Substitutions in a nanobody designed against a DsbA family oxidoreductase

The target was a DsbA family oxidoreductase from Pseudomonadota.

Target sequence: MAVRLKIDFVSDVSCPWCVIGLRNLEAALDAIGDEIDATVRFNPFELNPDMPVEGVDRAEYFASKYRMPAEEAKARSDEIKARAEGTGFAMNAGPGFRVYNTFDAHRLLEWAVDEGRQRPLKHALFQAYFTDCRNIGDHETLADIAASVGLDRAKAMEVLTSGSYAGHVRAEQRHNRDRGIQSVPTIIINDIYVINGGQPAPTFEKALRHIAGEMSKPVSPLSAVPA

Starting nanobody, numbered sequentially along the chain: QVQLQESGGGTVQPGGSLKLSCSAAPESFSSFGSVGWFRQAPGQEREFVAGIYWSDGSTYYADSVKGRFTISRDNAMNAVYLQMNSVKAEDTAVYYCAASRLRFVPGIFVSNGYWGQGTQVTVSS

The two are predicted to dock like this:
């Protein structure tokens, strides 16, 4: 009988380590197979909540935000690119790549839960941003991405233009902030366990098997405190 | 805003013992799922040392310290301790107390949570 795990993947669409983390998590789940019945839900996190709609040149932004020398920033980007390509994911960012506001992308991801397409949309957003270098802050672009994964384009535009799911995104971010989530990627399992989401696949496999073993044990009825 | 404060660091000879303490304020440790110790040597990544799940008191350790270090708690004093025995030169590091509202997975570093400022432990003759 498979152990059920609820996996919350706290991430941002503009986060390159979140791409690597998701691919490693999926590889671990594939390796485990039937032993664990996992559901994956993506929780919003904004690395850059104050990012203007038009975005900022990535090199200029990282120099400002991290005060990192350009040579070091390039070396880190090259390392991340190589690691992502090692998982089969192409990152094609070069000169002129921009950092965009991700709030509306997160609103679309929340809508996609209700439509049963959140995980395909998450992958498509990563592809669109990191591989195709598209503006994931642009509503027309976001609606096209939603359509590419079988969501209704007109409904996606309605979500984007109406402000729908804004409160939900804010509430989810506040909830995770209140439970101490300060960085991404972060994996939360059964609302009990927390794992840094940048782990390699064998480490995720070990962690998931450990948690599944703990969840198979009888629950003590006297550990709860009544209201 | 919870603040964690370590104490008890210092210099100790190889084979000796040292006890570290961590306190929390204004919240009690009982509001957390995990409390643990991590360490960072110069030029190294921060690594897990020992942890305790607050609800059931179970403890877990990194392989490098198992059998030599003991984590414990005192609910009345709102404190967590790391008893370091049979110390080695490789134990030289800044030791950090950390707490999370969620449970850590044994042996896996987690950057999320609340951290103290650290206390230096130096193992030297």
């Amino acid at each position: 009988m498979a152990v059920r795990l609820k996996i919350d993947f706290v991430s941002d669409v503009s986060c390159p380590w979140c791409v690597i983390g998701l691919r490693n998590l999926e590889a671990a789940l594939d390796a485990i197979g039937d032993e664990i019945d996992a559901t994956v839900r993506f929780n919003p996190f904004e690395l850059n909540p104050d990012m203007p709609v038009e975005g900022v040149d990535r090199a200029e932004y990282f120099a400002s935000k991290y005060r990192m020398p350009a040579e070091e920033a390039k070396a880190r980007s090259d390392e991340i690119k190589a690691r992502a390509e090692g998982t089969g994911f192409a990152m094609n960012a070069g000169p002129g790549f921009r950092v965009y506001n991700t709030f509306d992308a997160h609103r679309l991801l929340e809508w996609a839960v209700d439509e049963g397409r959140q995980r395909p949309l998450k992958h498509a957003l990563f592809q669109a941003y990191f591989t195709d270098c598209r503006n994931i802050g642009d509503h027309e672009t976001l609606a096209d991405i939603a359509a590419s994964v079988g969501l209704d384009r007109a409904k996606a535009m309605e979500v984007l233009t109406s402000g729908s799911y804004a409160g939900h995104v804010r509430a989810e971010q506040r909830h995770n902030r209140d439970r101490g989530i300060q960085s991404v990627p972060t994996i939360i399992i059964n609302d009990i366990y927390v794992i840094n989401g940048g782990q390699p696949a064998p480490t995720f496999e070990k962690a998931l098997r450990h948690i599944a073993g703990e969840m198979s044990k009888p629950v003590s009825p006297l550990s709860a405190v009544p209201a | 805003q919870v603040q964690l404060q370590e104490s008890g660091g210092g210099t100790v000879q190889p084979g000796g013992s040292l006890k570290l303490s961590c306190s929390a304020a204004p919240e009690s440790f009982s509001s957390f799922g995990s409390v643990g110790w991590f360490r960072q040597a110069p030029g190294q990544e921060r690594e897990f040392v020992a942890g305790i799940y607050w609800s059931d008191g179970s403890t877990y350790y990194a392989d490098s310290v198992k059998g030599r270090f003991t984590i414990s708690r005192d609910n009345a004093m709102n404190a967590v301790y790391l008893q370091m025995n049979s110390v080695k030169a490789e134990d030289t590091a800044v030791y950090y107390c950390a707490a999370s509202r969620l449970r850590f997975v044994p042996g896996i570093f987690v950057s999320n949570g609340y951290w103290g400022q650290g206390t230096q432990v130096t193992v030297s003759s």

Every structure and binding outcome here came from a prediction, not a measurement.

For Ser100→Thr + Leu102→Val in the binder's CDR3, predicted binding was far lower than for the starting design. Leu102 had rested against the target's Ile188, Ile192 and Val194, while Ser100 only grazed Val194. The variant could not be placed reliably. Valine may have been too short for that hydrophobic patch, although the two substitutions were not separated.

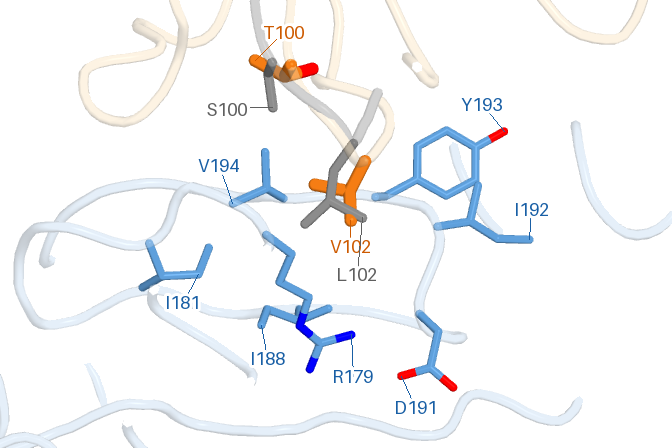
Leu102→Val + Ser100→Thr near target Ile188, Ile192 and Val194, with old side chains in gray, new ones in orange and target residues in blue. The close-ups each come from a single predicted structure, whose polar contacts are dashed; the discussion ignores those that don't recur across predictions.

With Val110→Pro + Ser111→Arg on the binder, modelled affinity increased, and this variant became the running best. Pro110 gave up valine's contact with target Val194. Arg111 traded serine's hydrogen bond to target Ser183 for packing against Asn196 and a hydrogen bond to it from its own backbone. In CDR2, Tyr53 and Tyr60 gained contacts with target His210, while binder Arg101 and Val105 lost some of theirs. The benefit may therefore have come from a broader resettling of the loops.

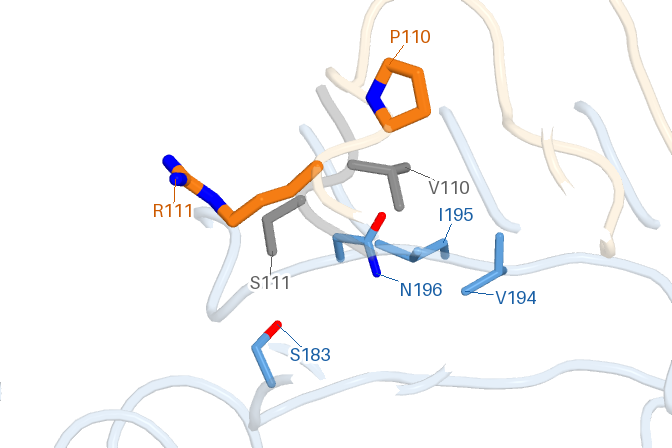
Ser111→Arg + Val110→Pro beside target Ser183, Val194, Ile195 and Asn196.

Predicted engagement of the target by the Arg101→Met + Pro106→Gly variant waned sharply. Arg101 had lain against target Arg179 and Pro106 against His210, but no dependable binding mode remained. Glycine may have loosened a loop that proline held in shape, though either substitution could have been responsible.

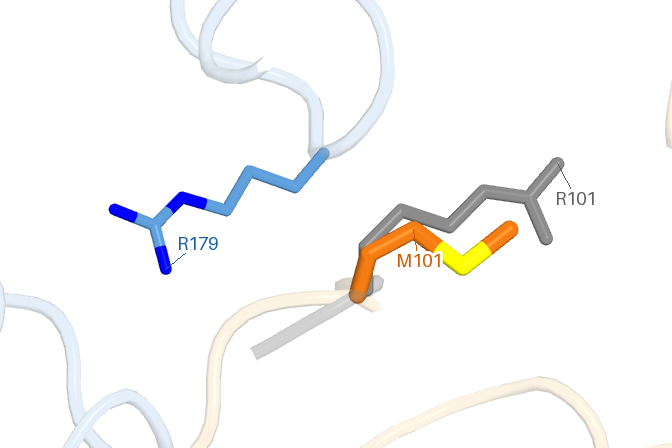
Arg101→Met beside target Arg179, with the variant laid onto the earlier design's pose.

For the Ile108→Leu variant, computed affinity rose relative to the running best, and the substitution was kept. Leucine still touched target Ile195 and Thr203 but no longer Gln199, and binder Tyr60 lost its packing against target Glu214. These contacts did not explain the gain, though leucine's different branching may have fitted more comfortably.

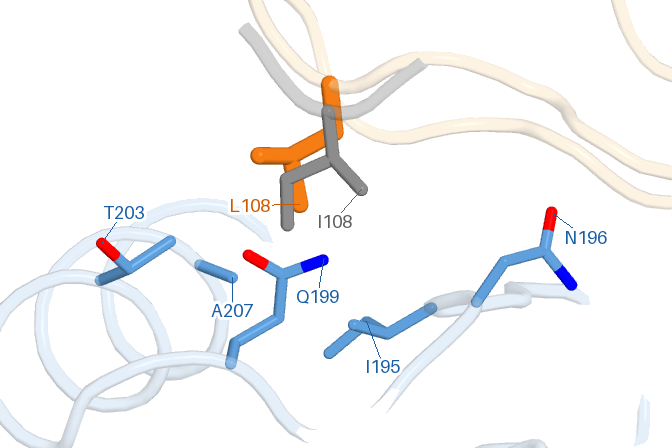
Ile108→Leu among target Ile195, Gln199, Thr203 and Ala207.

The Arg103→Tyr variant was expected to bind far more weakly than the running best. Arg103 had paired its backbone with those of target Ile192 and Val194, hydrogen-bonded to Tyr193 and formed a salt bridge with Glu214. With tyrosine, the binder's placement became uncertain. A bulky, neutral ring could not replace the salt bridge and may also have disturbed the strand pairing.

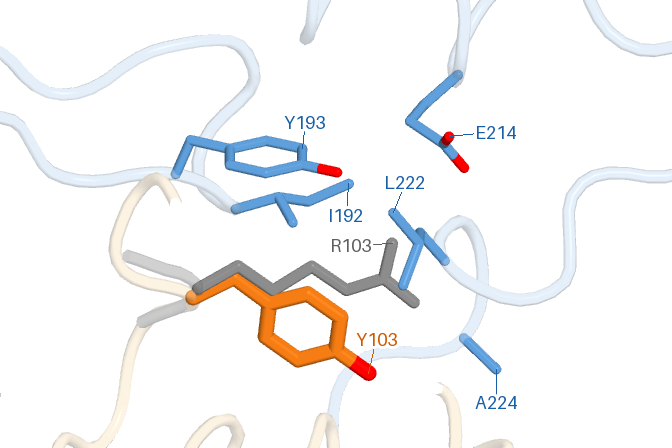
Arg103→Tyr near target Ile192, Tyr193 and Glu214.

The Phe109→Thr change seemed to hurt predicted binding. Phe109 had only brushed target Asn196, and threonine made no consistent contact, so the interface offered little explanation. The ring may instead have supported the shape of CDR3.

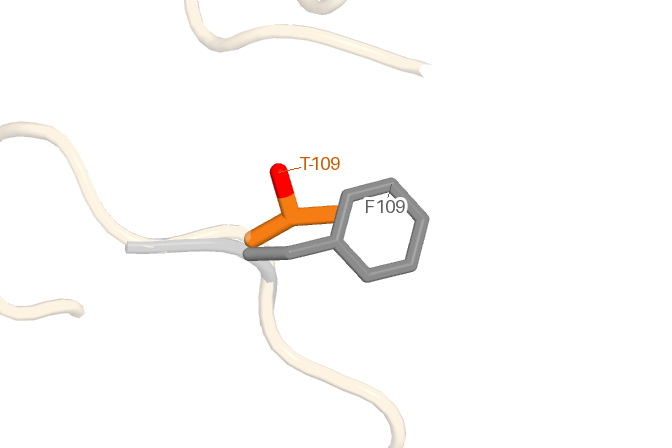
Phe109→Thr, with no target residue near enough to be drawn.

For Ser100→Thr + Asn112→Asp, predicted binding was much higher, and both substitutions entered the running best. Asn112 had hydrogen-bonded to target Ser183 and the backbone of Gln182. Asp112 kept those bonds, added others to the Ser183 backbone and to Asn196, and nestled against all three residues. Binder Val105 also regained contact with target Ile195, whereas Thr100 made no lasting target contact. A carboxylate plausibly suited this cluster of hydrogen-bond donors, although its contribution was not isolated. That Thr100 was tolerated here suggested Leu102→Val had caused the first variant's loss.

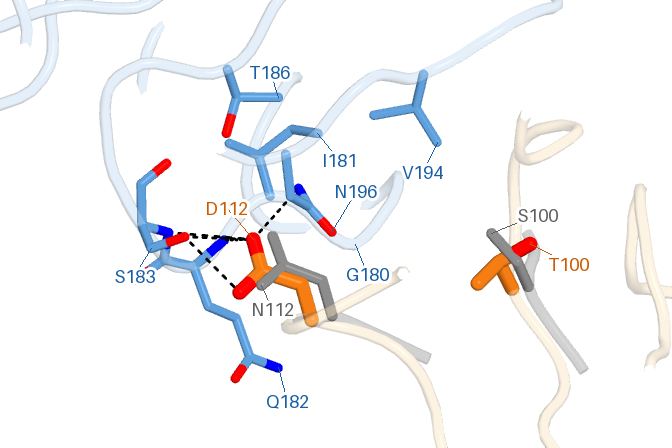
Asn112→Asp + Ser100→Thr near target Gln182, Ser183, Val194 and Asn196.

With Val105→Ile + Asp112→Asn on the binder, modelled affinity decreased relative to the running best. Asparagine fell back to its earlier, sparser bonding and lost target Asn196. Ile105 kept target Ala207 and Ile211 and reached Tyr193 and His210, but both it and binder Leu108 lost Ile195. The result fitted a preference for aspartate at 112, though the altered packing may also have mattered.

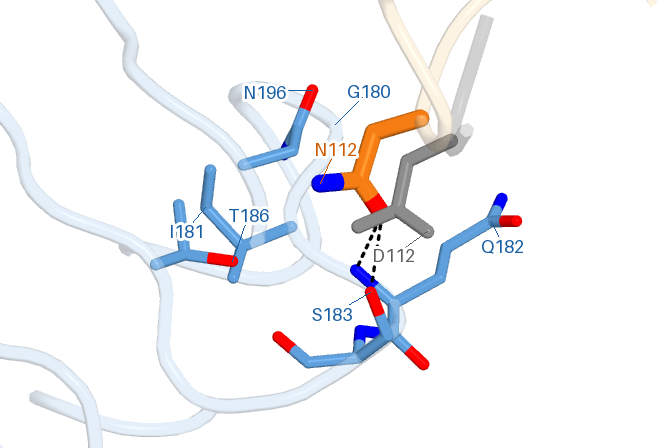
Asp112→Asn beside target Gln182, Ser183 and Asn196.

Computed engagement of the target by the Tyr60→Asp variant dropped steeply. Tyr60 had leaned on target His210 and hydrogen-bonded to Glu214. Aspartate instead put a negative charge near that glutamate, and binder Tyr53 lost its bond to His210 and its packing against Glu214. Charge repulsion and the missing ring probably both contributed.

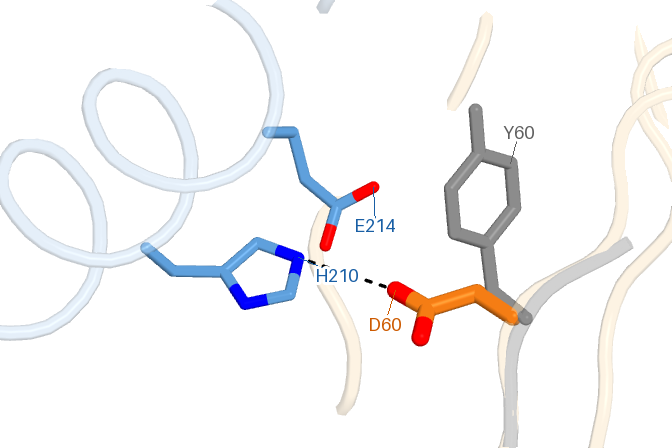
Tyr60→Asp near target His210 and Glu214, with the old binder laid onto the new pose.

For the Arg101→Trp + Leu102→Asp variant, predicted affinity fell far below that of the running best. The original residues had contacted target Arg179 and the patch of Ile188, Ile192 and Val194, respectively, and the variant found no convincing position. Burying a charge against that patch would likely be costly, though the large tryptophan could have interfered too.

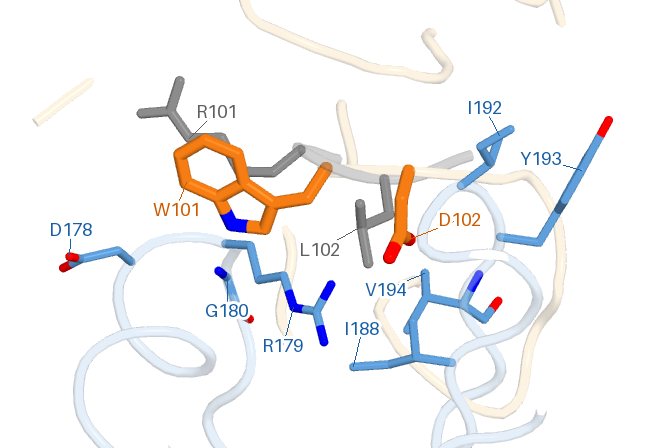
Leu102→Asp + Arg101→Trp near target Arg179, Ile188, Ile192 and Val194, with the variant laid onto the earlier design's pose.

The Leu108→Met + Asp112→Pro variant was expected to show much weaker binding than the running best. Methionine kept target Ile195 and exchanged Thr203 for Gln199, while proline retained none of aspartate's contacts. Proline has neither a polar side chain nor a backbone NH, which made it the likelier cause.

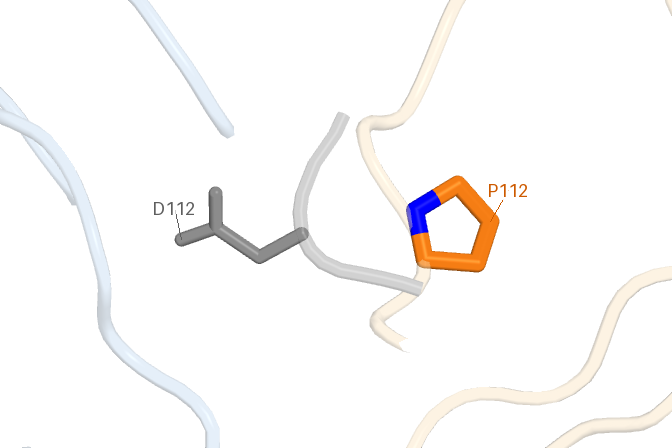
Asp112→Pro, with the old binder laid onto the new pose and no target residue near enough to be drawn.

The Leu102→Gly change appeared to hurt modelled binding severely. Without the side chain that had covered target Ile188, Ile192 and Val194, no reliable complex emerged. This single substitution showed that Leu102 itself mattered to the prediction, probably through hydrophobic packing, though glycine could also have made the loop more flexible.

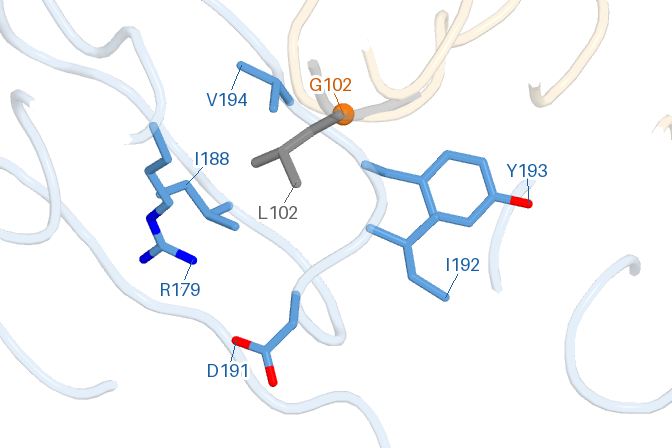
Leu102→Gly facing target Ile188, Ile192 and Val194.

For Leu102→Phe + Arg111→Lys, predicted binding was lower than for the running best. Phenylalanine kept leucine's partners and extended to target Arg179, Ile181, Asp191 and Tyr193. Lysine preserved the interactions with target Asn196 and also touched Ser183. The wider contacts did not account for the decline, which may have reflected crowding by the ring or some advantage of arginine.

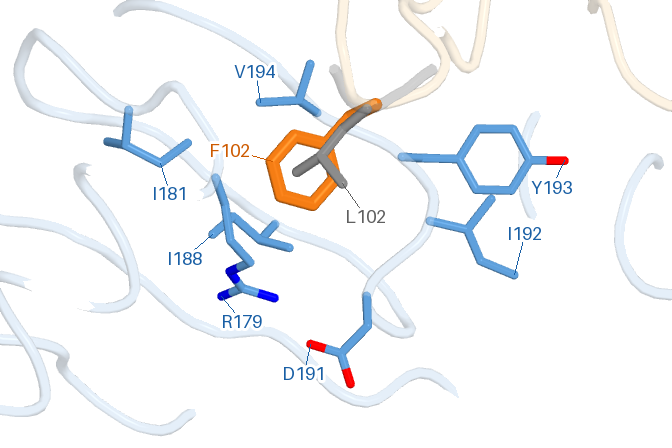
Leu102→Phe among target Arg179, Ile181, Ile188, Ile192 and Val194.

With Tyr53→Leu + Asp112→Ser on the binder, computed affinity decreased greatly. Tyr53 had sat against target Tyr193 and Glu214 and hydrogen-bonded to His210, whereas leucine made no persistent contact. Binder Tyr60 lost its hold as well. Ser112 touched target Gln182 without any of aspartate's hydrogen bonds. Two separate regions had lost contacts, so neither substitution could be blamed alone.

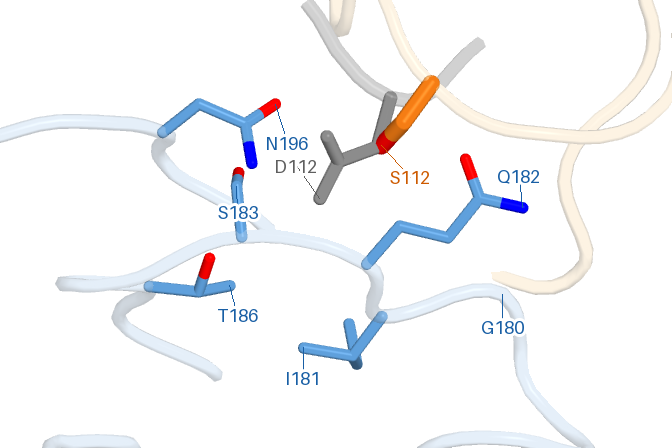
Asp112→Ser near target Gln182, Ser183 and Asn196.

Predicted engagement of the target by the Pro106→Leu + Asp112→Ala variant weakened drastically. Leu106 added target Lys206 and Ala207 to proline's contact with His210, but Ala112 scarcely reached Gln182. The binder shifted, and its Arg101 and Leu102 lost target Arg179 and Ile188, respectively. Removing aspartate's hydrogen bonds was again a plausible cause, alongside a possible change in loop shape without proline.

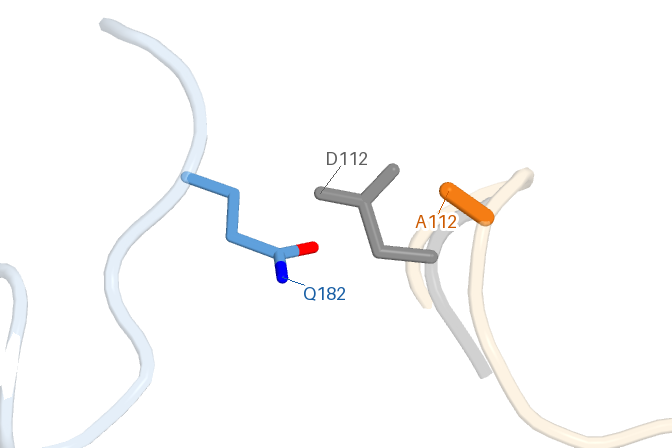
Asp112→Ala near target Gln182, with the old binder laid onto the new pose.

The best design overall carried Ser100→Thr + Ile108→Leu + Val110→Pro + Ser111→Arg + Asn112→Asp. It was predicted to bind far better than the starting nanobody, and its interface was modelled with confidence.

Final sequence: QVQLQESGGGTVQPGGSLKLSCSAAPESFSSFGSVGWFRQAPGQEREFVAGIYWSDGSTYYADSVKGRFTISRDNAMNAVYLQMNSVKAEDTAVYYCAATRLRFVPGLFPRDGYWGQGTQVTVSS

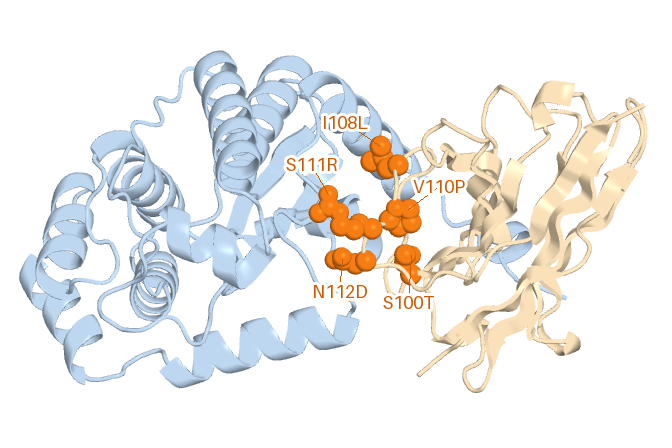
The whole final complex, with the target in pale blue, the binder in pale orange and side chains that differ from the start as orange spheres.

Taken together, the predictions favored a binder whose CDR3 lay along the target strand containing Ile192 and Val194. At binder position 102 they preferred a medium-sized hydrophobic side chain, leucine, against those residues and Ile188. Next to it, where the backbones paired, Arg103 was favored over tyrosine. At 112 they favored aspartate, hydrogen-bonded to target Gln182, Ser183 and Asn196. Every variant that replaced it fared worse, though each carried a second substitution.

Along the target helix from Thr203 to Glu214, the favored binder presented nonpolar Val105, Pro106 and Leu108, with leucine preferred to isoleucine at 108, while Tyr53 and Tyr60 supplied aromatic packing and hydrogen bonds around target His210 and Glu214. The predictions also favored binder Pro110 and Arg111 as a pair, and keeping Phe109 despite its minimal contact. They argued against shrinking or charging position 102, placing an acid at 60 beside target Glu214, or giving up the hydrogen bonds at 112, and they did not reward larger side chains merely for touching more of the target.